# Reading a Binder Interface: A Minibinder on a DUF2188 Family Protein

## The target surface

The binder covers a patch made mostly from one helix of the target, with the chain's first residues, a strand edge and a nearby loop around it. The patch is mixed: greasy side chains in the middle, charged and polar ones at the rim. The target is a DUF2188 family protein from Rhodanobacteraceae, and the sequence used may be one domain of it.

Target sequence: MSDEVVIYIAPPSTTRGQWRVRSDGRKEEQRADEKSAVAFAADHARMVLNAGGTAVVKIERADGSWETLRI

The binder is a minibinder of 79 residues, built from short helices.

Starting design: SEEEVIKELARLIRKNYGLSVKNAIKMAKYIKEKPGLLVFIFASEEEFNKVKEVLESMSKEELIKLLDKVAEVLEKEEQ

Predicted structure:
């Protein structure tokens, strides 16, 4: 049974901070804006999906909720 | 060595994504088309650190050739 890859995108925690992309204890990556963070996460998810695995991308919204992005 | 790195990458693709040999080959070939995706093979900084020195010495063209060999190693396992 293959593991599902869950990729989390979080907004900056400070005014000068960066968007953060993380999955399963992997090294957190930083991007300057939401679009770049989404593209990075989507690249990862597509790689997994193309190989026949399962992947989901979740983004934290301003109200603290998580939204699942369609890849 | 390069040969040891090739075997480790093949192992990590299989282990970290729980893929069949056939699907691991698909992933290796997909990464070949966009080598920036290589970072996603590693599930931790420790895994990357094992092969870091070899990989950081390589050009983009050398990485593509390395991934060809990773796919070849995986293909041999399927036989």
């Amino acid at each position: 049974m293959s593991d599902e890859v869950v990729i989390y995108i979080a907004p900056p925690s400070t005014t000068r901070g960066q968007w953060r992309v993380r999955s399963d204890g992997r090294k957190e990556e930083q991007r300057a804006d939401e679009k770049s963070a989404v593209a990075f996460a989507a690249d990862h998810a597509r790689m997994v999906l193309n190989a026949g695995g399962t992947a989901v991308v979740k983004i934290e919204r301003a109200d603290g909720s998580w939204e699942t992005l369609r890849i | 060595s390069e040969e040891e790195v090739i075997k480790e990458l093949a192992r990590l693709i299989r282990k970290n994504y729980g893929l069949s040999v056939k699907n691991a080959i698909k992933m290796a070939k997909y990464i070949k088309e966009k080598p920036g995706l290589l970072v996603f093979i590693f599930a931790s900084e420790e895994e990357f650190n094992k092969v870091k020195e070899v990989l950081e010495s390589m050009s983009k063209e050398e990485l593509i050739k390395l991934l060809d060999k990773v796919a070849e190693v995986l293909e041999k396992e399927e036989q």

Everything here, structures and outcomes alike, is computed by a structure prediction model, and no experiment has tested it.

On the target, M47 sits near the center of the patch, with V48, N50 and A51 further along the same helix and F40, D43 and H44 before it. R26 lies in a loop, and V5 in a strand. The binder meets this surface with three segments. Y17, at the end of helix 1, reaches V5, M47 and V48 and hydrogen-bonds to R26 and H44. Helix 2 lays N23, K26, M27, Y30 and I31 along M47 to A51. Then come K34 in a loop, L37 and F40 in helix 3, and F42 in the next loop. Both chains have an F40, so each mention says whose it is.

Each trial starts from the working design, the best found so far, and is compared with it.

## Helix 2 over M47 and A51

Trial 1 combines G18Q, M27Y and A43Q. Binder M27, in helix 2, packs against target M47, V48 and A51. G18, in a loop, has no steady contact, and A43, in another loop, only grazes target G25 and R26. For the triple variant, the predicted strength of binding shrinks, and by a lot. The model no longer places the binder with confidence, so no new contacts can be read. One possible reason is that tyrosine's rigid, polar-tipped ring fits less well than methionine's flexible chain, but three changes came together. The working design stays as it was.

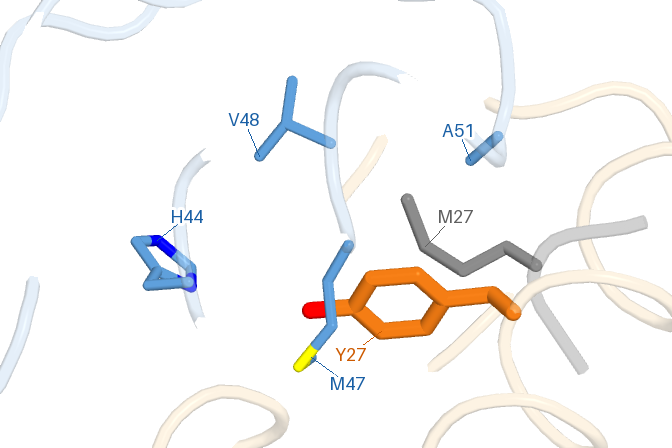
Close-up of M27Y, with the old side chain in gray, the new one in orange and target residues H44, M47, V48 and A51 in blue. Only one of the repeated predictions is pictured each time, with dashes for its possible hydrogen bonds; only those that persist from model to model count as bonds in the text.

Trial 2 makes N23D, M27F and F40M. N23, in helix 2, hydrogen-bonds through its side chain to the backbone of target A51. M27 covers M47, V48 and A51. Binder F40, in helix 3, packs on target F40, D43, H44 and M47, while its backbone hydrogen-bonds to R26. The N23D, M27F, F40M variant is thought to leave this binder far less able to bind the target. Again the computed placement is too uncertain to read. N23D puts a negative charge where a neutral amide sat, which may cost the bond to A51, though the other two changes could matter as much. The starting sequence is kept.

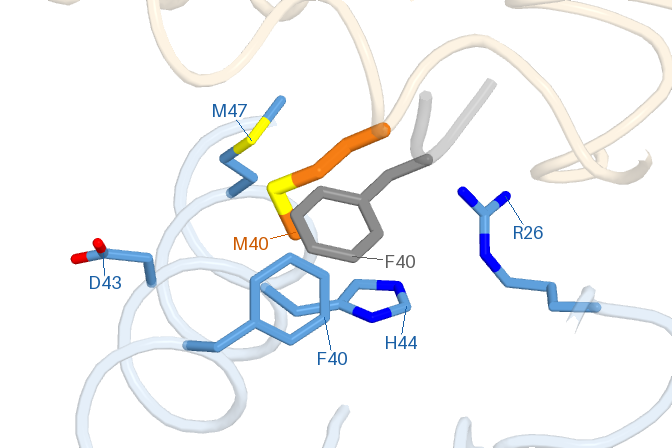
Close-up of F40M, with target residues R26, F40, D43, H44 and M47.

Trial 3 tests N23V, Y30W and K34N. N23 holds the backbone of A51, as before. Y30, one helical turn beyond M27, packs on target M47 and N50. K34, in the loop after helix 2, forms a salt bridge with D43. After these three substitutions, the predicted affinity for the target is much lower. No dependable arrangement emerges. Valine cannot make N23's side-chain hydrogen bond, and asparagine has no charge to offer D43; either loss could contribute. The working design is unchanged.

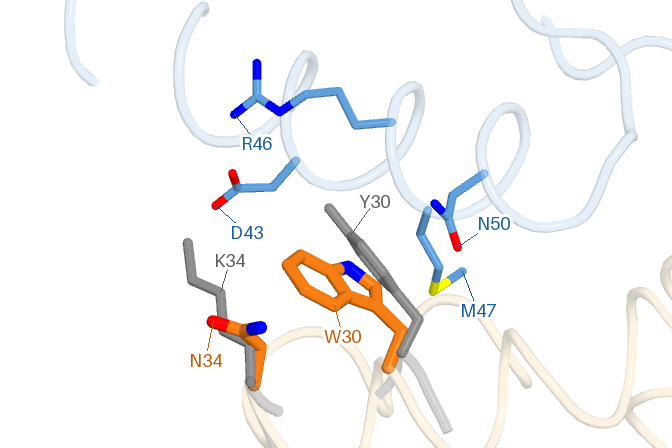
Close-up of Y30W and K34N, the variant laid onto the earlier design's pose, with target residues D43, R46, M47 and N50.

## Helix 3 over the target's F40 and D43

Trial 4 brings K26E, F40K and I41L. K26, in helix 2, rests against target A51. Binder F40 packs on target F40, D43, H44 and M47 and bonds to R26 through its backbone. I41, its neighbor in helix 3, has no steady target contact. In the model, the combination of K26E, F40K and I41L appears to compromise binding severely. The complex loses its well-defined pose. A likely contributor is F40K, which places a charge where a nonpolar ring lay against other nonpolar side chains. Nothing is carried forward.

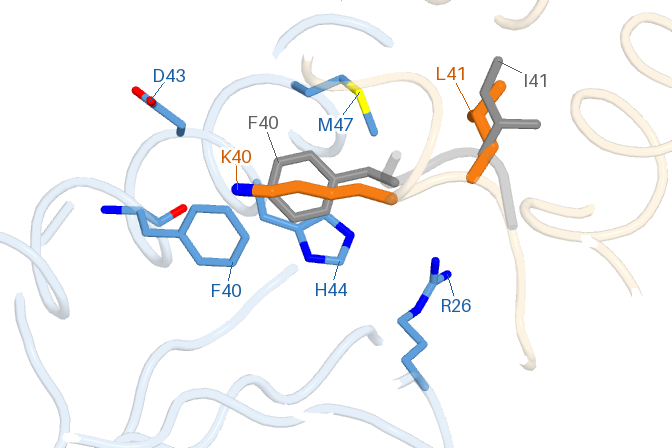
Close-up of F40K and I41L, the variant laid onto the earlier design's pose, with target residues R26, F40, D43, H44 and M47.

Trial 5 joins F40W, I41F and A43E. The binder's F40 is the main contact here, with the same four packing partners and the backbone bond to R26. I41 touches nothing steadily, and A43 lies at the fringe near G25 and R26. Judged against the running best, the triple variant's predicted hold on the target is far looser. Its position on the target cannot be trusted. Tryptophan keeps the aromatic character but is larger, so size may be the difficulty, with the caveat that I41F adds bulk next door. The working design still stands.

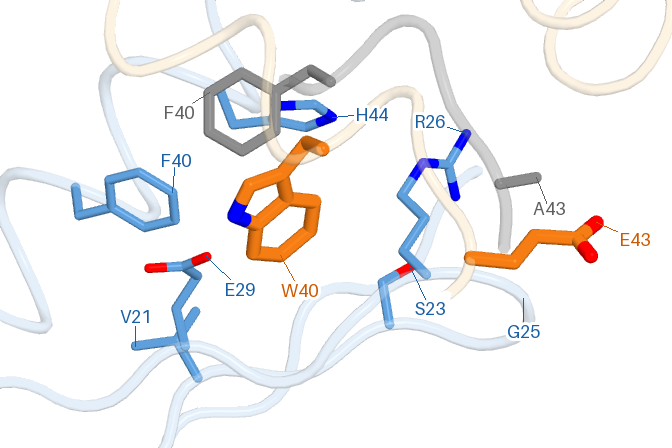
Close-up of F40W and A43E, with target residues V21, S23, G25, R26, E29, F40 and H44.

## Helices 2 and 4, away from the contact face

Trial 6 changes V21I, A28V and F48K. V21 and A28 are in helix 2 and F48 is in helix 4; none has a steady contact with the target. What happens to predicted binding with this trio is that it goes up, by a clear step. The three new side chains still make no steady contact, but binder E45 now packs against target K27. Their opposite charges may help a little, though the contacts don't fully explain the gain or show which substitution matters. All three are carried forward, and this variant becomes the working design.

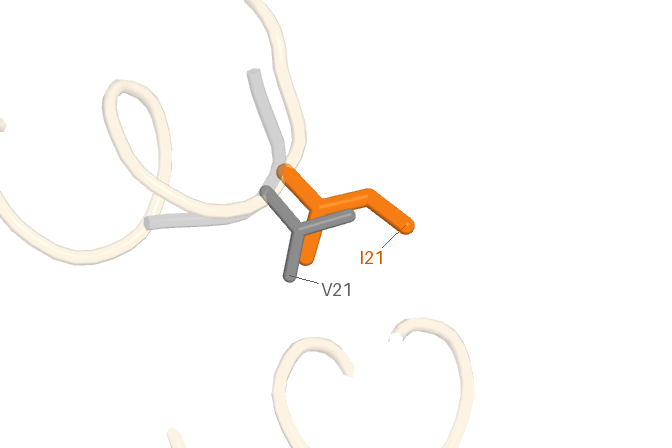
Close-up of V21I, with no target residue near enough to be drawn.

## Helix 2 again, and the loop after helix 3

Trial 7 returns to M27Y, now with A43H. M27 still lies on target M47, V48 and A51, and A43 still skims G25 and R26. For the M27Y, A43H variant, the strength of binding is expected to shrink drastically. The model offers no reliable placement. M27Y has now been tried with two different partners at A43, and both combinations fare badly, which fits a preference for methionine's flexible, nonpolar chain without proving it. The working design keeps M27 and A43.

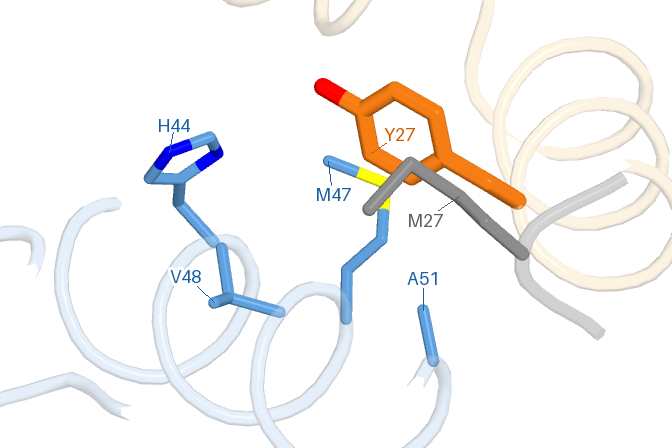
Close-up of M27Y in the later design, with target residues H44, M47, V48 and A51.

Trial 8 pairs Y30L with F42R. Y30 packs on M47 and N50. F42, in the loop after helix 3, contributes a backbone hydrogen bond to R26. The Y30L, F42R variant is thought to leave this binder much less able to bind the target. Its interface is left unresolved. Leucine has neither tyrosine's ring nor its hydroxyl, so it may cover M47 and N50 less well; the part played by F42R remains open. Neither substitution is kept.

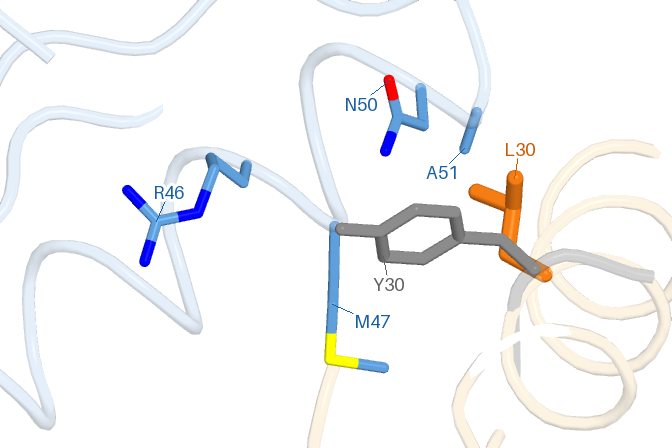
Close-up of Y30L, with target residues R46, M47, N50 and A51.

Trial 9 makes F40L and F42W. Binder F40 has its packing on target F40, D43, H44 and M47 and its backbone bond to R26; F42 has its own backbone bond to R26. After F40L and F42W, the affinity for the target is predicted to be far lower. This time the contacts can be read. L40 keeps the backbone bond and the packing on target F40, H44 and M47, but loses D43. W42 is left with only a slight touch on R26. L19 gains A51, while Y17 loses V5 and E45 loses K27. K48 also comes near K27, a pairing of like charges. Leucine's smaller, non-aromatic side chain may fill the site less fully. The working design is retained.

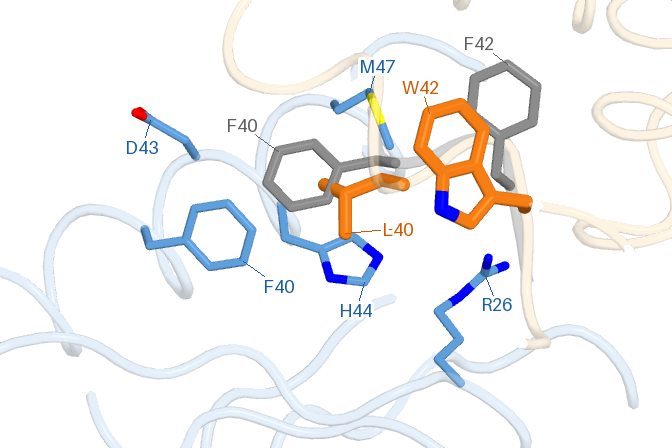
Close-up of F40L and F42W, with target residues R26, F40, D43, H44 and M47.

## Y17 and the start of the interface

Trial 10 tests Y17S with F42D. Y17, at the end of helix 1, packs on V5, M47 and V48 and hydrogen-bonds to R26 and H44. F42 supplies the backbone bond to R26. By the model's account, Y17S with F42D appears to compromise binding heavily. No settled pose remains. Serine is far too small to replace tyrosine's broad contact, a plausible cause, though F42D changes at the same time. Y17 and F42 stay.

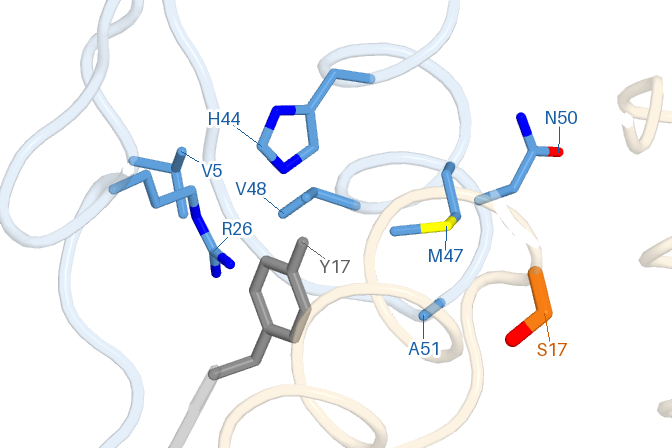
Close-up of Y17S, the variant laid onto the earlier design's pose, with target residues V5, R26, H44, M47, V48, N50 and A51.

Trial 11 puts together Y17A, Y30H and L37F. Y17 has the contacts just described, Y30 packs on M47 and N50, and L37, in helix 3, packs on D43 and M47. Judged against the running best, this variant's modelled hold on the target is far looser. The binder's location becomes uncertain. Alanine removes both the ring and the hydroxyl of Y17, probably a serious loss, but all three substitutions alter contact residues. The working design does not change.

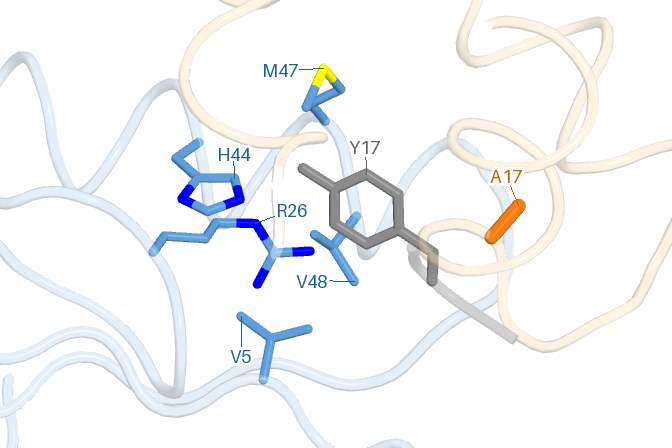
Close-up of Y17A, with target residues V5, R26, H44, M47 and V48.

## The middle of helices 2 and 3

Trial 12 makes M27P and Y30A. Both residues lie in helix 2, M27 over M47, V48 and A51 and Y30 over M47 and N50. What happens to predicted binding with this pair is that it goes down, steeply. The model cannot fix the binder in place. Proline tends to disrupt a helix when placed inside it, and here that helix carries much of the interface; Y30A also strips away a large side chain. The pair is dropped.

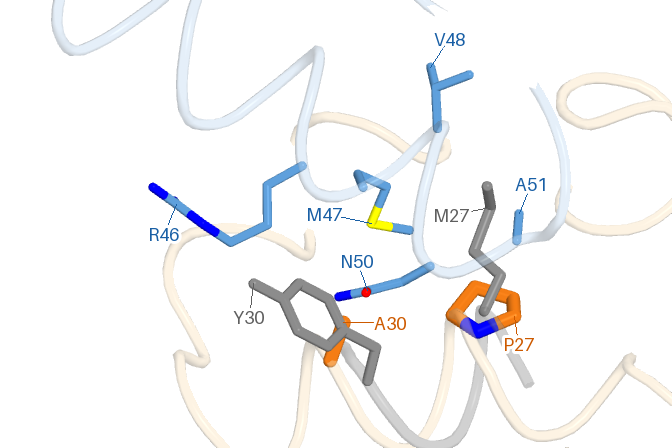
Close-up of M27P and Y30A, with target residues R46, M47, V48, N50 and A51.

Trial 13 combines L37R and F40S. L37 packs on D43 and M47, and binder F40 on target F40, D43, H44 and M47, with its backbone bonded to R26. For the L37R, F40S variant, the computed strength of binding shrinks greatly. No firm arrangement is found. Serine is small and polar, a poor substitute for a nonpolar ring, and an arginine near D43 evidently does not make up for the pair's combined cost. The working design remains.

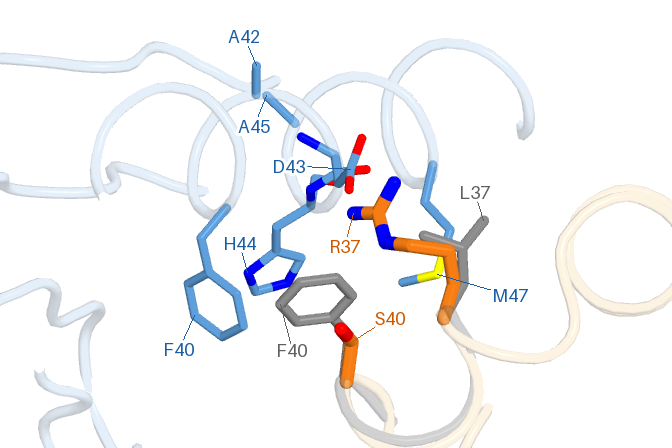
Close-up of F40S and L37R, the variant laid onto the earlier design's pose, with target residues F40, A42, D43, H44, A45 and M47.

Trial 14 makes F40E and E45N. Binder F40 has the same broad set of contacts, and E45, in helix 4, packs on target K27. The F40E, E45N variant is thought to leave this binder far less able to bind the target. The pose shifts. E40 now packs only on target F40, and N45 just brushes K27. I41 takes up a backbone bond to R26 and packs on H44 and M47, while L37 loses M47 and F42 loses its bond to R26. A charge on this nonpolar contact is a likely problem, as it may have been with F40K. The earlier side chains are kept.

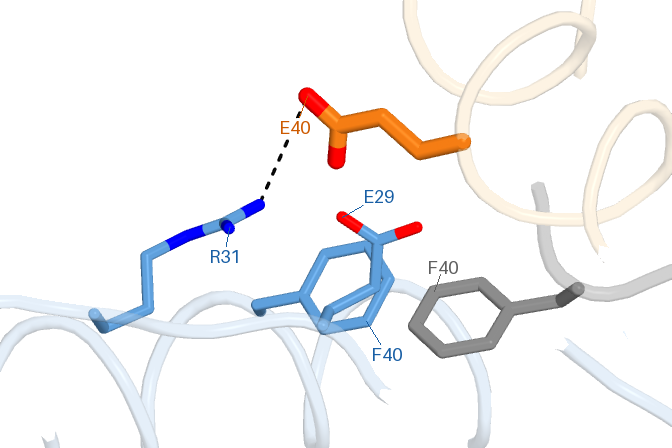
Close-up of F40E, the old binder laid onto the new pose, with target residues E29, R31 and F40.

## The outer helices and the loop by R26

Trial 15 changes E2S in helix 1 and K76A in helix 5. Neither residue has a steady target contact. After E2S and K76A, the affinity for the target is predicted to be higher, a clear improvement. S2 and A76 still make no steady contact, but Y17 gains a backbone-to-backbone hydrogen bond with target D3. That bond may help; how distant substitutions bring it about is not evident. Both are carried forward into the new working design.

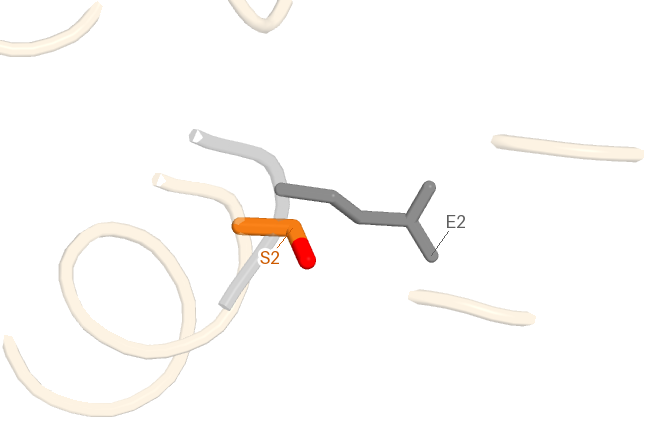
Close-up of E2S, with no target residue near enough to be drawn.

Trial 16 joins V5I, F40L and A43D. Binder V5, in helix 1, has no steady contact. Binder F40 keeps its usual packing and backbone bond, and A43 sits lightly by G25 and R26. In the prediction, this combination appears to compromise binding badly. L40 again keeps R26, target F40, H44 and M47 but loses D43; D43 of the binder touches G25 and R26 no more than alanine did. N16 gains a backbone bond to R26, Y17 packs on R26, and L19 packs on A51. In exchange, Y17 loses its bond with D3 and its packing on H44, and G18 loses a backbone bond with S2. F40L has now fared badly in two settings, consistent with leucine being too small. The working design holds.

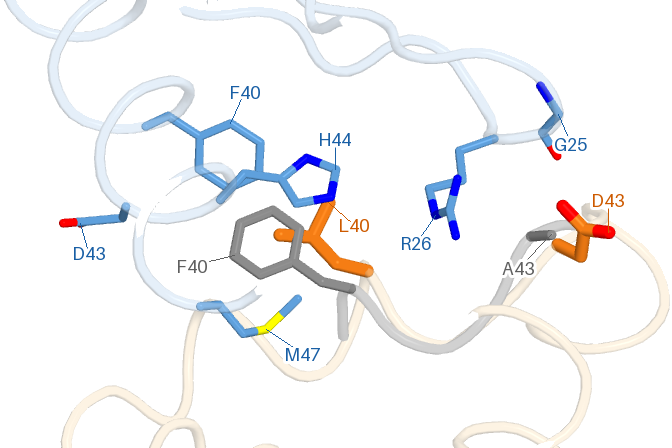
Close-up of F40L and A43D, with target residues G25, R26, F40, D43, H44 and M47.

Trial 17 tests N16S and F40H. N16, near the end of helix 1, has only a marginal contact with R26, while binder F40 has its full set. Judged against the running best, the N16S, F40H variant's predicted hold on the target is much looser. The placement is no longer dependable. Histidine is aromatic but smaller and more polar than phenylalanine, which may suit this greasy contact less well. Neither change is adopted.

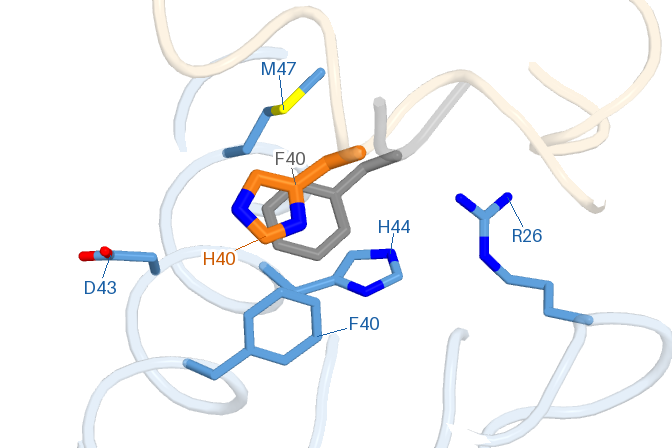
Close-up of F40H, with target residues R26, F40, D43, H44 and M47.

Trial 18 makes A10V in helix 1 and K29L in helix 2. Neither residue steadily touches the target. What happens to predicted binding with A10V and K29L is that it goes up, clearly. The new side chains remain off the target. Y17 now packs on R26 and V39 on target F40, while F42's backbone bond to R26 and E45's packing on K27 disappear. The added packing may outweigh those losses, but the contacts alone cannot settle it. Both substitutions are kept.

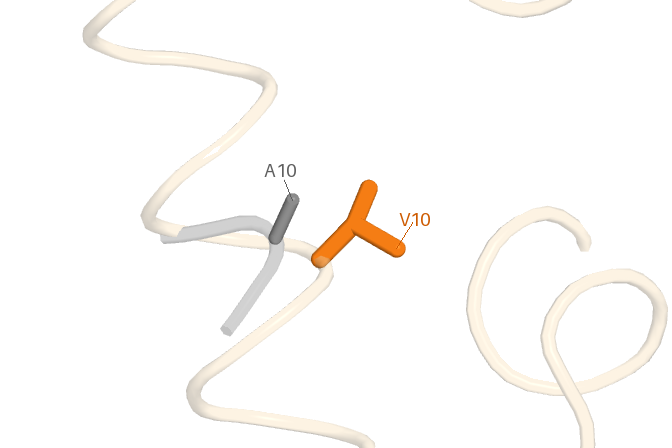
Close-up of A10V, with no target residue near enough to be drawn.

## The complete interface

The trial 18 variant is the overall best, and it is predicted to be far better than the starting design. It carries E2S, A10V, V21I, A28V, K29L, F48K and K76A, none of which steadily touches the target.

Final design: SSEEVIKELVRLIRKNYGLSIKNAIKMVLYIKEKPGLLVFIFASEEEKNKVKEVLESMSKEELIKLLDKVAEVLEAEEQ

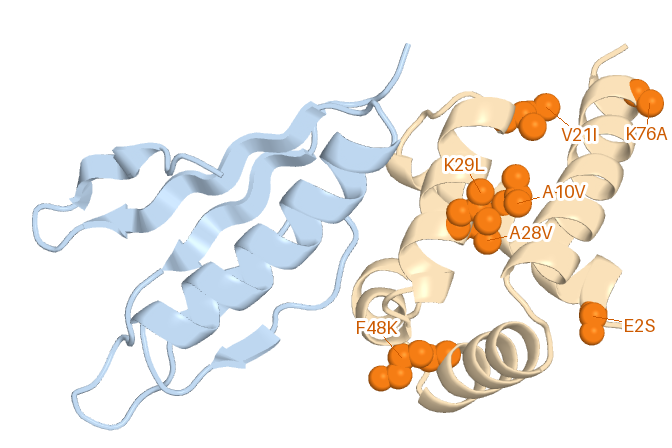
The whole final complex, with the target in pale blue, the binder in pale orange and the side chains that differ from the start as orange spheres.

## What this target wants from a binder

The predictions favor a phenylalanine at binder position 40, against target F40, D43, H44 and M47. Methionine, lysine, tryptophan, leucine, serine, glutamate and histidine all accompany large predicted losses there. Every one came with other substitutions, so the case is strong but not isolated. The pattern suggests a nonpolar aromatic side chain of phenylalanine's size.

At Y17, the predictions favor keeping a large aromatic side chain that can also hydrogen-bond, since it reaches V5, M47 and V48 as well as R26 and H44. Along helix 2, they favor a flexible nonpolar chain at M27, tyrosine at Y30 and an amide at N23 for the backbone of A51. L37 seems to suit a mid-sized nonpolar side chain, and K34 a positive charge facing D43. These readings also rest on combined substitutions.

What to avoid, on this evidence, is a charge at binder position 40, a proline within helix 2, or small side chains at Y17 and Y30. Positions 42 and 43 remain unresolved, because their variants always came with changes at major contacts. F42's backbone bond to R26 and E45's contact with K27 look dispensable, as the best design lacks both.

Finally, the predictions favor leaving the contact residues alone and adjusting positions that don't touch the target. Every predicted gain here came that way, though the contacts don't reveal which of those substitutions matters, or quite why.